Designing a nanobody against an LSM domain protein

This site on an LSM domain protein asks a binder to handle different chemistries side by side. Acidic side chains, which are costly to remove from water, lie near a hydrophobic patch and a β-strand whose backbone offers hydrogen bonds. The binder is a nanobody, numbered sequentially along its chain, as is the target. All structures here are predictions, and every effect on binding is computed from them rather than measured.

Target sequence: MTYDEVKRFLHKKIIVTDIDGNRIKGIFTNTVSEYDTSSGKEEIELDAGKVFYGIPLDEIKDIIEIK

Starting nanobody: EVQLLESGGGLVQAGDSLRLSCAASGRNPRSYTVGWFRQAPGKEREFVAAIVWRRGITYYADSVKGRFTISRDNAKNTVYLQMNSLKPEDTAIYYCAAADPDDLDYLIDPSEVDYWGQGTQVTVSS

A model of the two together, with the target as the first chain:
Amino acid sequence: MTYDEVKRFLHKKIIVTDIDGNRIKGIFTNTVSEYDTSSGKEEIELDAGKVFYGIPLDEIKDIIEIK
Amino acid sequence: EVQLLESGGGLVQAGDSLRLSCAASGRNPRSYTVGWFRQAPGKEREFVAAIVWRRGITYYADSVKGRFTISRDNAKNTVYLQMNSLKPEDTAIYYCAAADPDDLDYLIDPSEVDYWGQGTQVTVSS
Repeated sequence: MTYDEVKRFLHKKIIVTDIDGNRIKGIFTNTVSEYDTSSGKEEIELDAGKVFYGIPLDEIKDIIEIK
Repeated sequence: EVQLLESGGGLVQAGDSLRLSCAASGRNPRSYTVGWFRQAPGKEREFVAAIVWRRGITYYADSVKGRFTISRDNAKNTVYLQMNSLKPEDTAIYYCAAADPDDLDYLIDPSEVDYWGQGTQVTVSS
């Protein structure tokens, strides 16, 4: 996905579907520029409670908001 | 078929930084999720951080968020754990771990790990 596609979900509770079909539930807490990520790519931060994810935008297939 | 060798452990003061290295060798080490677990005296082995090597998806335990960063170097087949703002409660043996990347939730549970390193000691004094 692109930054413009994801930015509307910032601070929302979401489900991310990655390009392999894995579903990751959490709160979209931040975007991280490619200069600040270990992947060298723009990423989102996802707070899943016990763990935090850093997911490159090009690994994301879809995002849905949940209540 | 994968061998994991940790290095970079040691004794440091609270507030210091350390970088751990996990050199991976064997058959297709970059096809795994590679990460770190730690075990403090008298405690169970707990998840710290992991990276899905080929995809760059990272995940961190809540207790280390914002202080620890996991990364990879494809040329060296090495995964790093940069540990900043170390605390005495970070004192543990740190184990490199590798698991099948098909389920991102499974590297949180030590029973799902396919390959372990031998561990490196990190001691943080106050």

In the starting model, the nanobody's T58 and Y60 pair backbone to backbone with the target's G54 and F52. Its R55 forms salt bridges with target D18, D20 and E59, while I57, Y59, L104 and I108 rest against the neighbouring surface. Each mutant is built on the running best and compared with it. Edited positions always belong to the nanobody.

Q: What does D102N in CDR3 do?

A: It is expected to reduce affinity, so the starting design remains the running best. Both aspartate and asparagine only graze target N22. The edit removes a negative charge with little change in shape, but the contacts do not explain the loss.

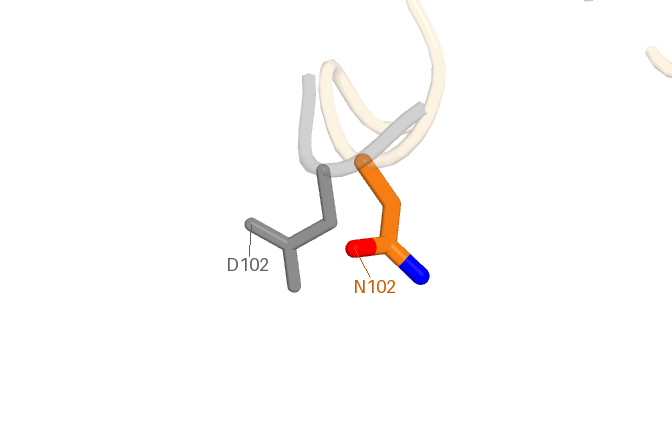
D102N is shown with the old side chain gray and the new one orange; target residues, blue in these close-ups, are too distant to appear here. Here and below, any dashes link polar atoms that lie close in one sampled model; a bond that most other predictions lack is treated as absent in the text.

Q: How does T58H in CDR2 fare?

A: This mutant is expected to enhance affinity and becomes the running best. Threonine holds target G54 through the backbone alone. Histidine keeps that pairing, lies against G54 and adds a side-chain hydrogen bond to its backbone. Because glycine has no side chain, it plausibly leaves room for a flat, polar ring. Nearby, the nanobody's R55 gains packing against target D20.

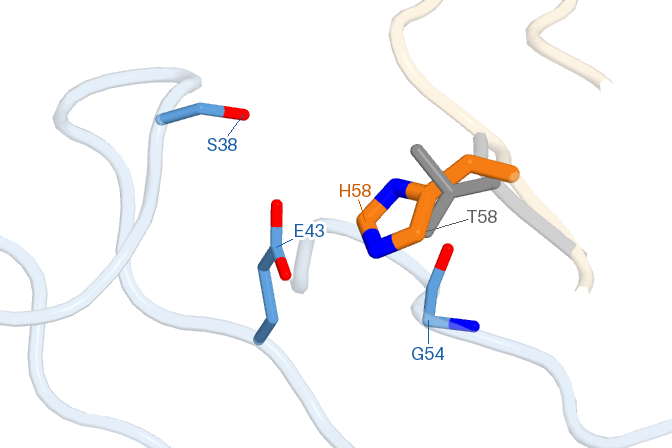
T58H is shown with target S38, E43 and G54.

Q: What follows from Y59N in CDR2?

A: Reduced affinity is expected, and tyrosine stays. Both side chains contact target Y53, but a small, polar amide probably covers that aromatic ring less well than tyrosine does.

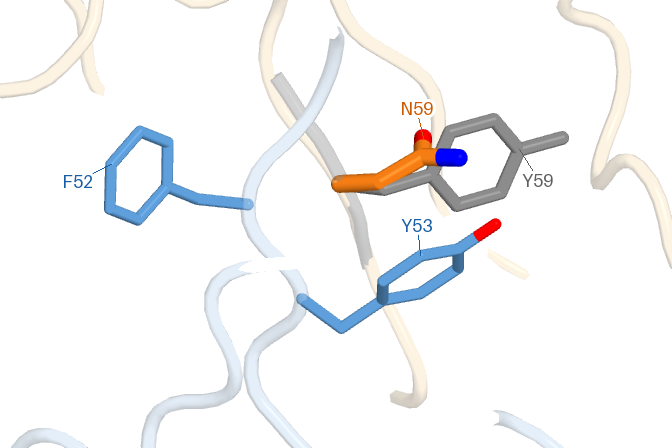
Y59N is shown with target F52 and Y53.

Q: What is the effect of I57Q in CDR2?

A: It is expected to reduce affinity sharply and is dropped. Isoleucine sits against target I55 and E59, whereas the glutamine mutant yields no reliable model of the complex. A polar amide probably suits this partly hydrophobic spot poorly.

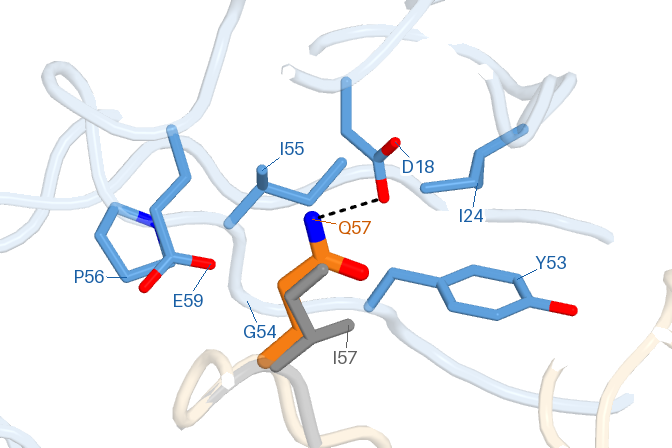
I57Q is shown with target residues including I24, I55 and E59.

Q: How does L104M in CDR3 compare?

A: Affinity is expected to fall, so leucine is kept. Leucine touches target N22 and I24, while methionine holds only I24. The branched side chain may fill this surface better than a slender, flexible one.

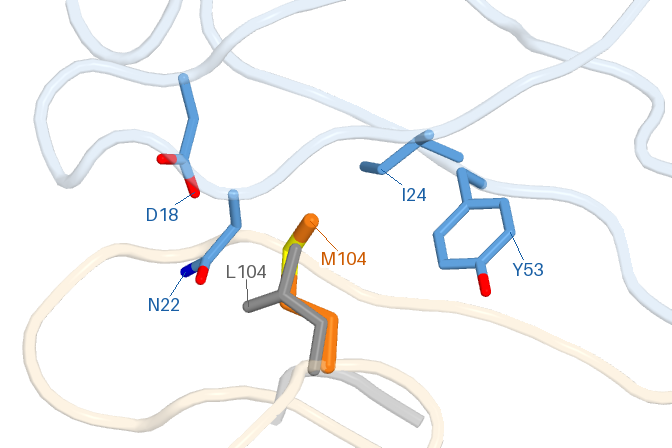
L104M is shown with target D18, N22, I24 and Y53.

Q: What about I108M, also in CDR3?

A: Affinity is expected to stay about the same, and the running best is unchanged. Either side chain leans on target V51, which suggests that this hydrophobic contact tolerates some variation in shape.

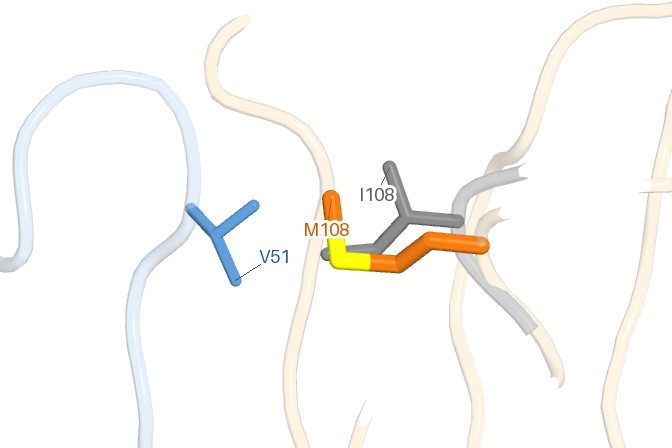
I108M is shown with target V51.

Q: What does R55K in CDR2 do?

A: Enhanced affinity is expected, and K55 joins H58 in the running best. Lysine preserves the salt bridges to target D18, D20 and E59, while its packing shifts from D20 and E59 to D18 and E59. Its compact ammonium group may fit among the carboxylates better than arginine's broad guanidinium, although the contacts differ little.

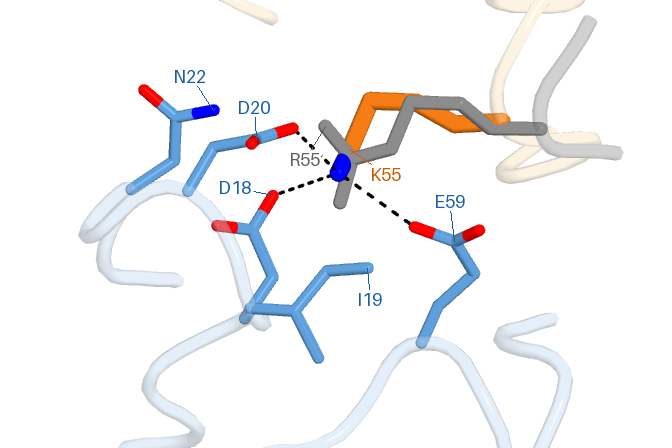
R55K is shown with target residues including D18, D20 and E59.

Q: What happens with K55Y?

A: The edit is expected to reduce affinity greatly, so lysine stays. No dependable binding mode emerges. A bulky, neutral ring cannot replace the salt bridges to target D18, D20 and E59, and probably leaves those acids without a counter-charge.

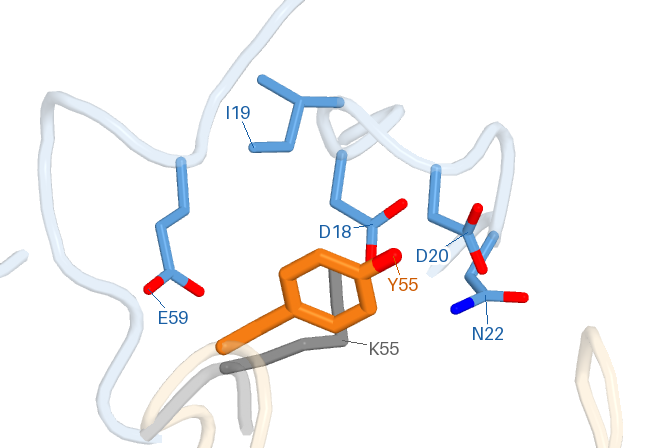
K55Y is shown with target residues including D18, D20 and E59.

Q: How does I57L fare?

A: A large reduction in affinity is expected, and the mutant is set aside. In the running best, isoleucine contacts target I24, I55 and E59. Leucine retains only the I24 packing and makes a backbone hydrogen bond to E59. The nanobody also loses the salt bridge from K55 to target E59 and the contact from L104 to target I24. Moving a branch point thus appears to disturb the neighbours, even with size unchanged.

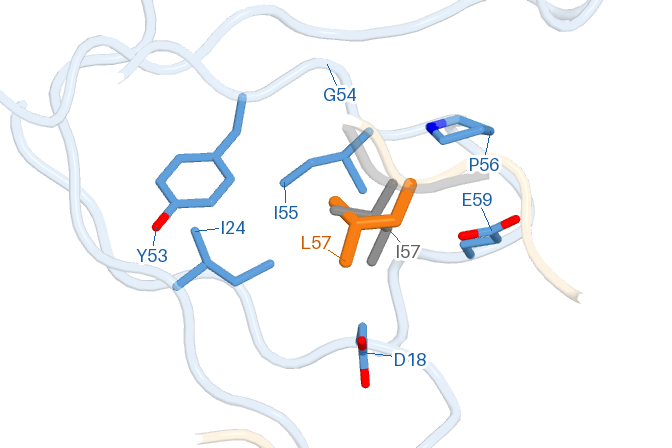
I57L is shown with target residues including I24, I55 and E59.

Q: What is the effect of Y59F?

A: It is expected to reduce affinity and is not adopted. Tyrosine here spans target V51 and Y53, while phenylalanine reaches only Y53. The hydroxyl may extend or position the ring, though no hydrogen bond from it is evident.

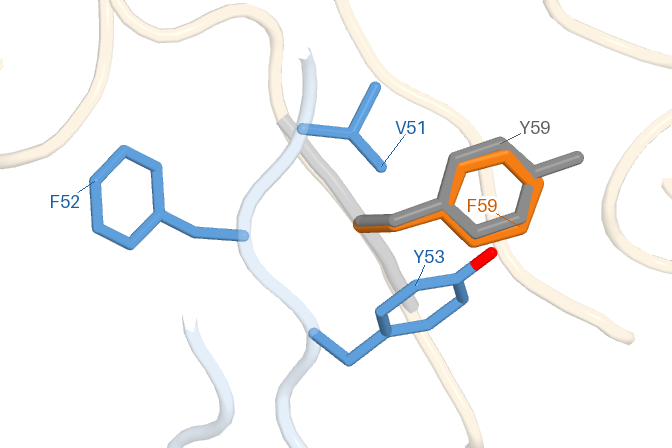
Y59F is shown with target V51, F52 and Y53.

Q: What follows from I57H?

A: Affinity is expected to drop steeply, so isoleucine remains. The mutant cannot be placed on the target with confidence. A flat, polar ring is probably a poor substitute for the branched hydrocarbon lodged against target I24, I55 and E59.

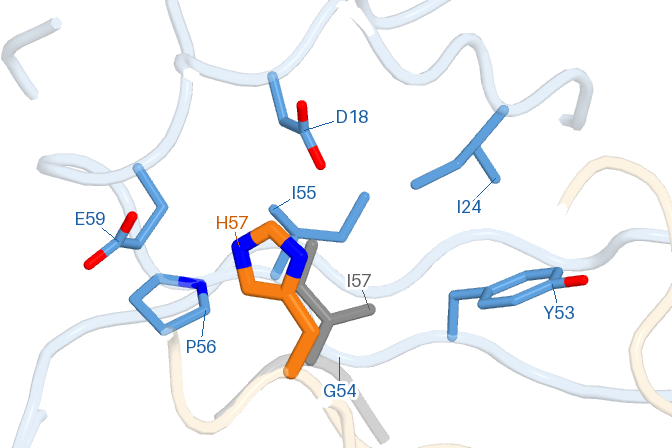
I57H is shown with target residues including I24, I55 and E59.

Q: What does the pair I57L/L104F do?

A: It is expected to reduce affinity, and neither edit is kept. L57 touches target I24 and I55, but its packing on E59 gives way to a backbone hydrogen bond. F104 keeps target N22 and loses I24. The nanobody's G56, H58 and D62 gain hydrogen bonds, yet K55 again loses its bridge to target E59, and Y59 leaves target V51. The setback is milder than with I57L alone, so phenylalanine may partly compensate in this setting.

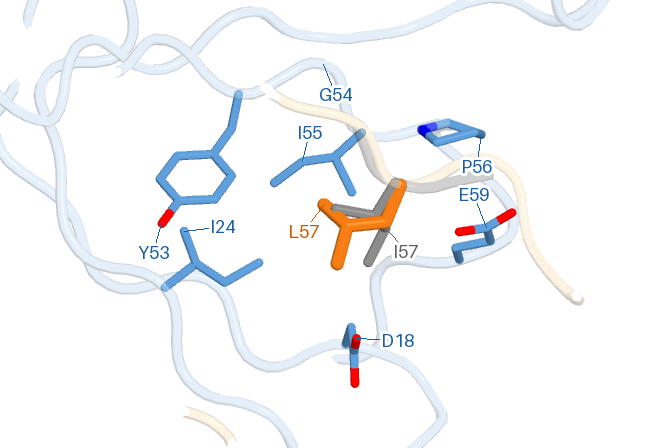
The I57L edit of this pair is shown with target residues including I24, I55 and E59.

Q: How does I57V/Y59E fare?

A: The pair is expected to reduce affinity severely and is discarded. No trustworthy complex is obtained. Valine shortens the side chain facing target I24 and I55, and glutamate puts a charge where a ring covered target V51 and Y53. Either could be responsible.

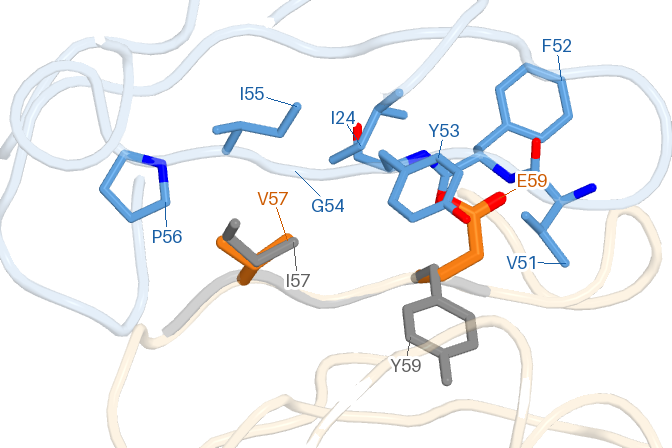
I57V/Y59E is laid onto the earlier design's pose, with target residues including I24, V51, Y53 and I55.

Q: What comes of N28D/Y106K, in CDR1 and CDR3?

A: Together they are expected to enhance affinity, and both enter the running best. Neither position has a stable contact with the target before or after. Elsewhere, I57 gains packing on target Y53, and H58 shows its side-chain hydrogen bond to the G54 backbone, which comes and goes between models. An indirect effect on loop shape is possible, but neither edit can be credited alone.

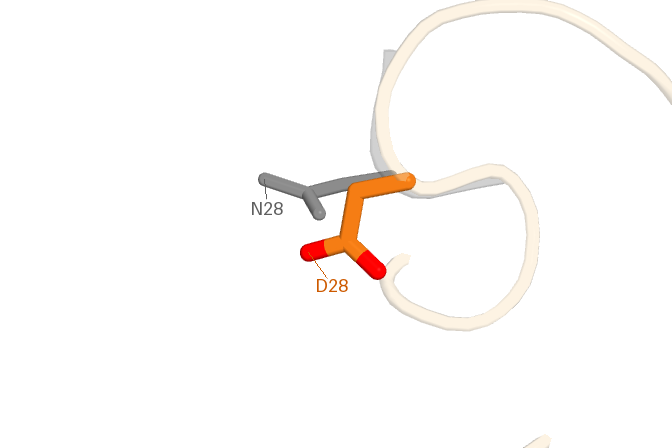
The N28D edit of this pair is shown, with no target residue near enough to draw.

Q: What does D105Y in CDR3 do?

A: Lower affinity is expected, so aspartate stays. Aspartate only brushes target Y53 in the running best. Tyrosine makes fuller contact with it, but the nanobody's I57 loses its own hold on Y53. The new contact may come at the expense of a more useful one.

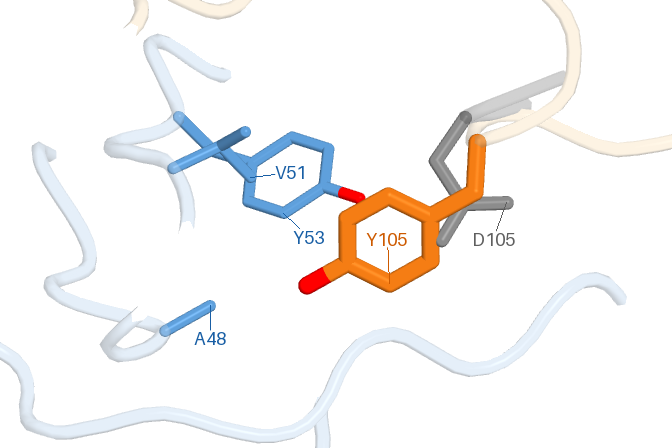
D105Y is shown with target A48, V51 and Y53.

Q: How does Y59N/I108V compare?

A: It is expected to reduce affinity strongly and is not carried forward. N59 keeps target Y53 but loses V51, which the shorter V108 now scarcely reaches. I57 shifts from target Y53 to D18, and L104 from N22 and I24 to Y53, while D62 gains a backbone bond to target K50. Uncovering V51 from both sides may explain the size of the loss, though I108V is not tested alone.

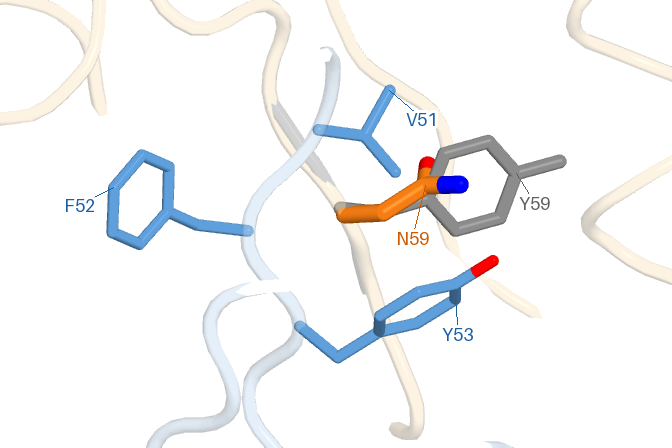
The Y59N edit of this pair is shown with target V51, F52 and Y53.

Q: What is the effect of I57L/Y59I?

A: Affinity is expected to fall a long way, leaving the running best as it is. I59 still touches target V51 and Y53, but L57 trades its packing on Y53, I55 and E59 for a backbone hydrogen bond to E59. Despite new backbone bonds from G56 and D62, I108 leaves target V51 and K55 loses its bridge to target E59. That bridge breaks in every mutant carrying I57L, which points to leucine without clearing Y59I.

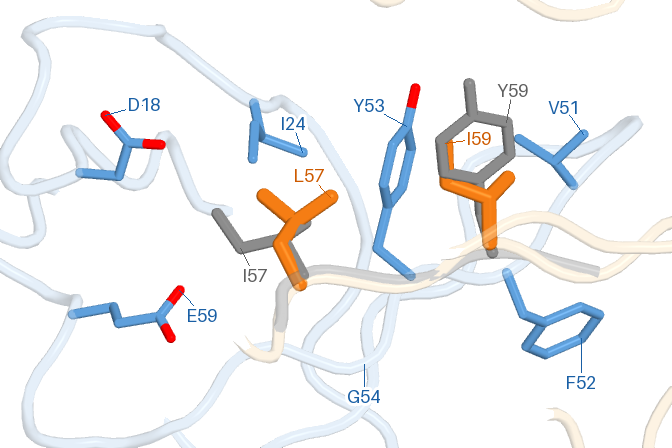
I57L/Y59I is shown with target residues including V51, Y53 and E59.

Q: What happens with H58L?

A: A large reduction in affinity is expected, so histidine is retained. Leucine preserves the backbone pairing with target G54 but loses the packing and the side-chain hydrogen bond there. The nanobody's I57 also slips off target Y53 and E59. With target S38 and E43 nearby, this spot probably prefers a polar side chain.

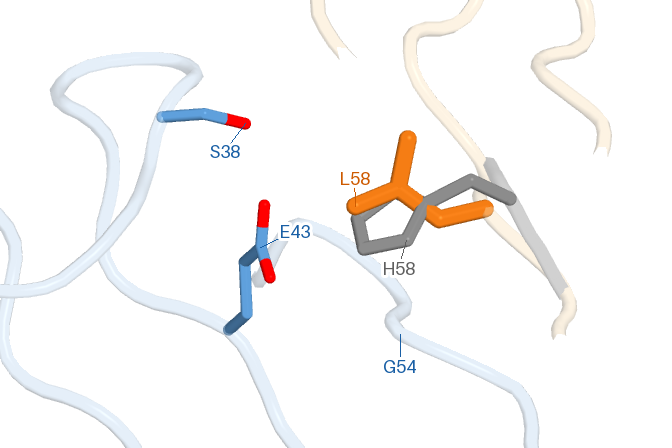
H58L is shown with target S38, E43 and G54.

Q: What does D105R do?

A: It is expected to reduce affinity and is not kept. Arginine gives up aspartate's light touch on target Y53 and finds no lasting partner. I57 moves from target Y53 to D18, L104 loses target N22, and D62 gains a backbone bond to target K50. As with tyrosine, a larger residue here seems to unsettle the surrounding packing.

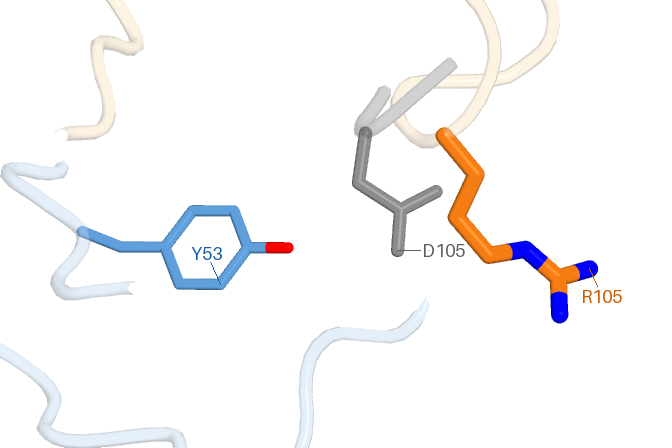
D105R is shown with target Y53.

The best design overall carries N28D/R55K/T58H/Y106K and is expected to enhance affinity greatly over the start.

Final nanobody: EVQLLESGGGLVQAGDSLRLSCAASGRDPRSYTVGWFRQAPGKEREFVAAIVWRKGIHYYADSVKGRFTISRDNAKNTVYLQMNSLKPEDTAIYYCAAADPDDLDKLIDPSEVDYWGQGTQVTVSS

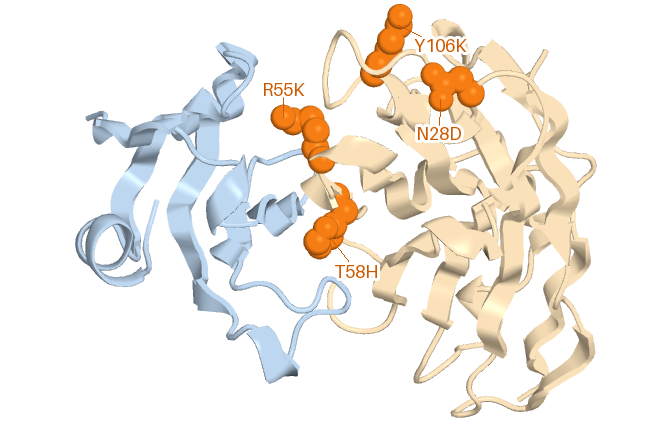
The final complex is shown with the target pale blue, the nanobody pale orange and the side chains that differ from the start as orange spheres.

Against this target, the predictions favor an interface centred on CDR2. Position 55 needs a positive charge for target D18, D20 and E59, with lysine preferred to arginine. Position 57 is best served by isoleucine against target Y53, I55 and E59, position 58 by histidine at target G54, and position 59 by tyrosine across target V51 and Y53. From CDR3, leucine at 104 covers target N22 and I24, and isoleucine or methionine at 108 covers V51. The framework supports these contacts: Y60 pairs with the backbone of target F52, F47 touches V51, and K65 forms a salt bridge with E45.

The predictions also favor keeping the aspartates at 102 and 105, and the pair D28 and K106, despite their slight or absent contacts. They disfavor a neutral ring at 55, leucine at 58, and polar or differently branched side chains at 57, where even an isomer disrupts the neighbouring salt bridge.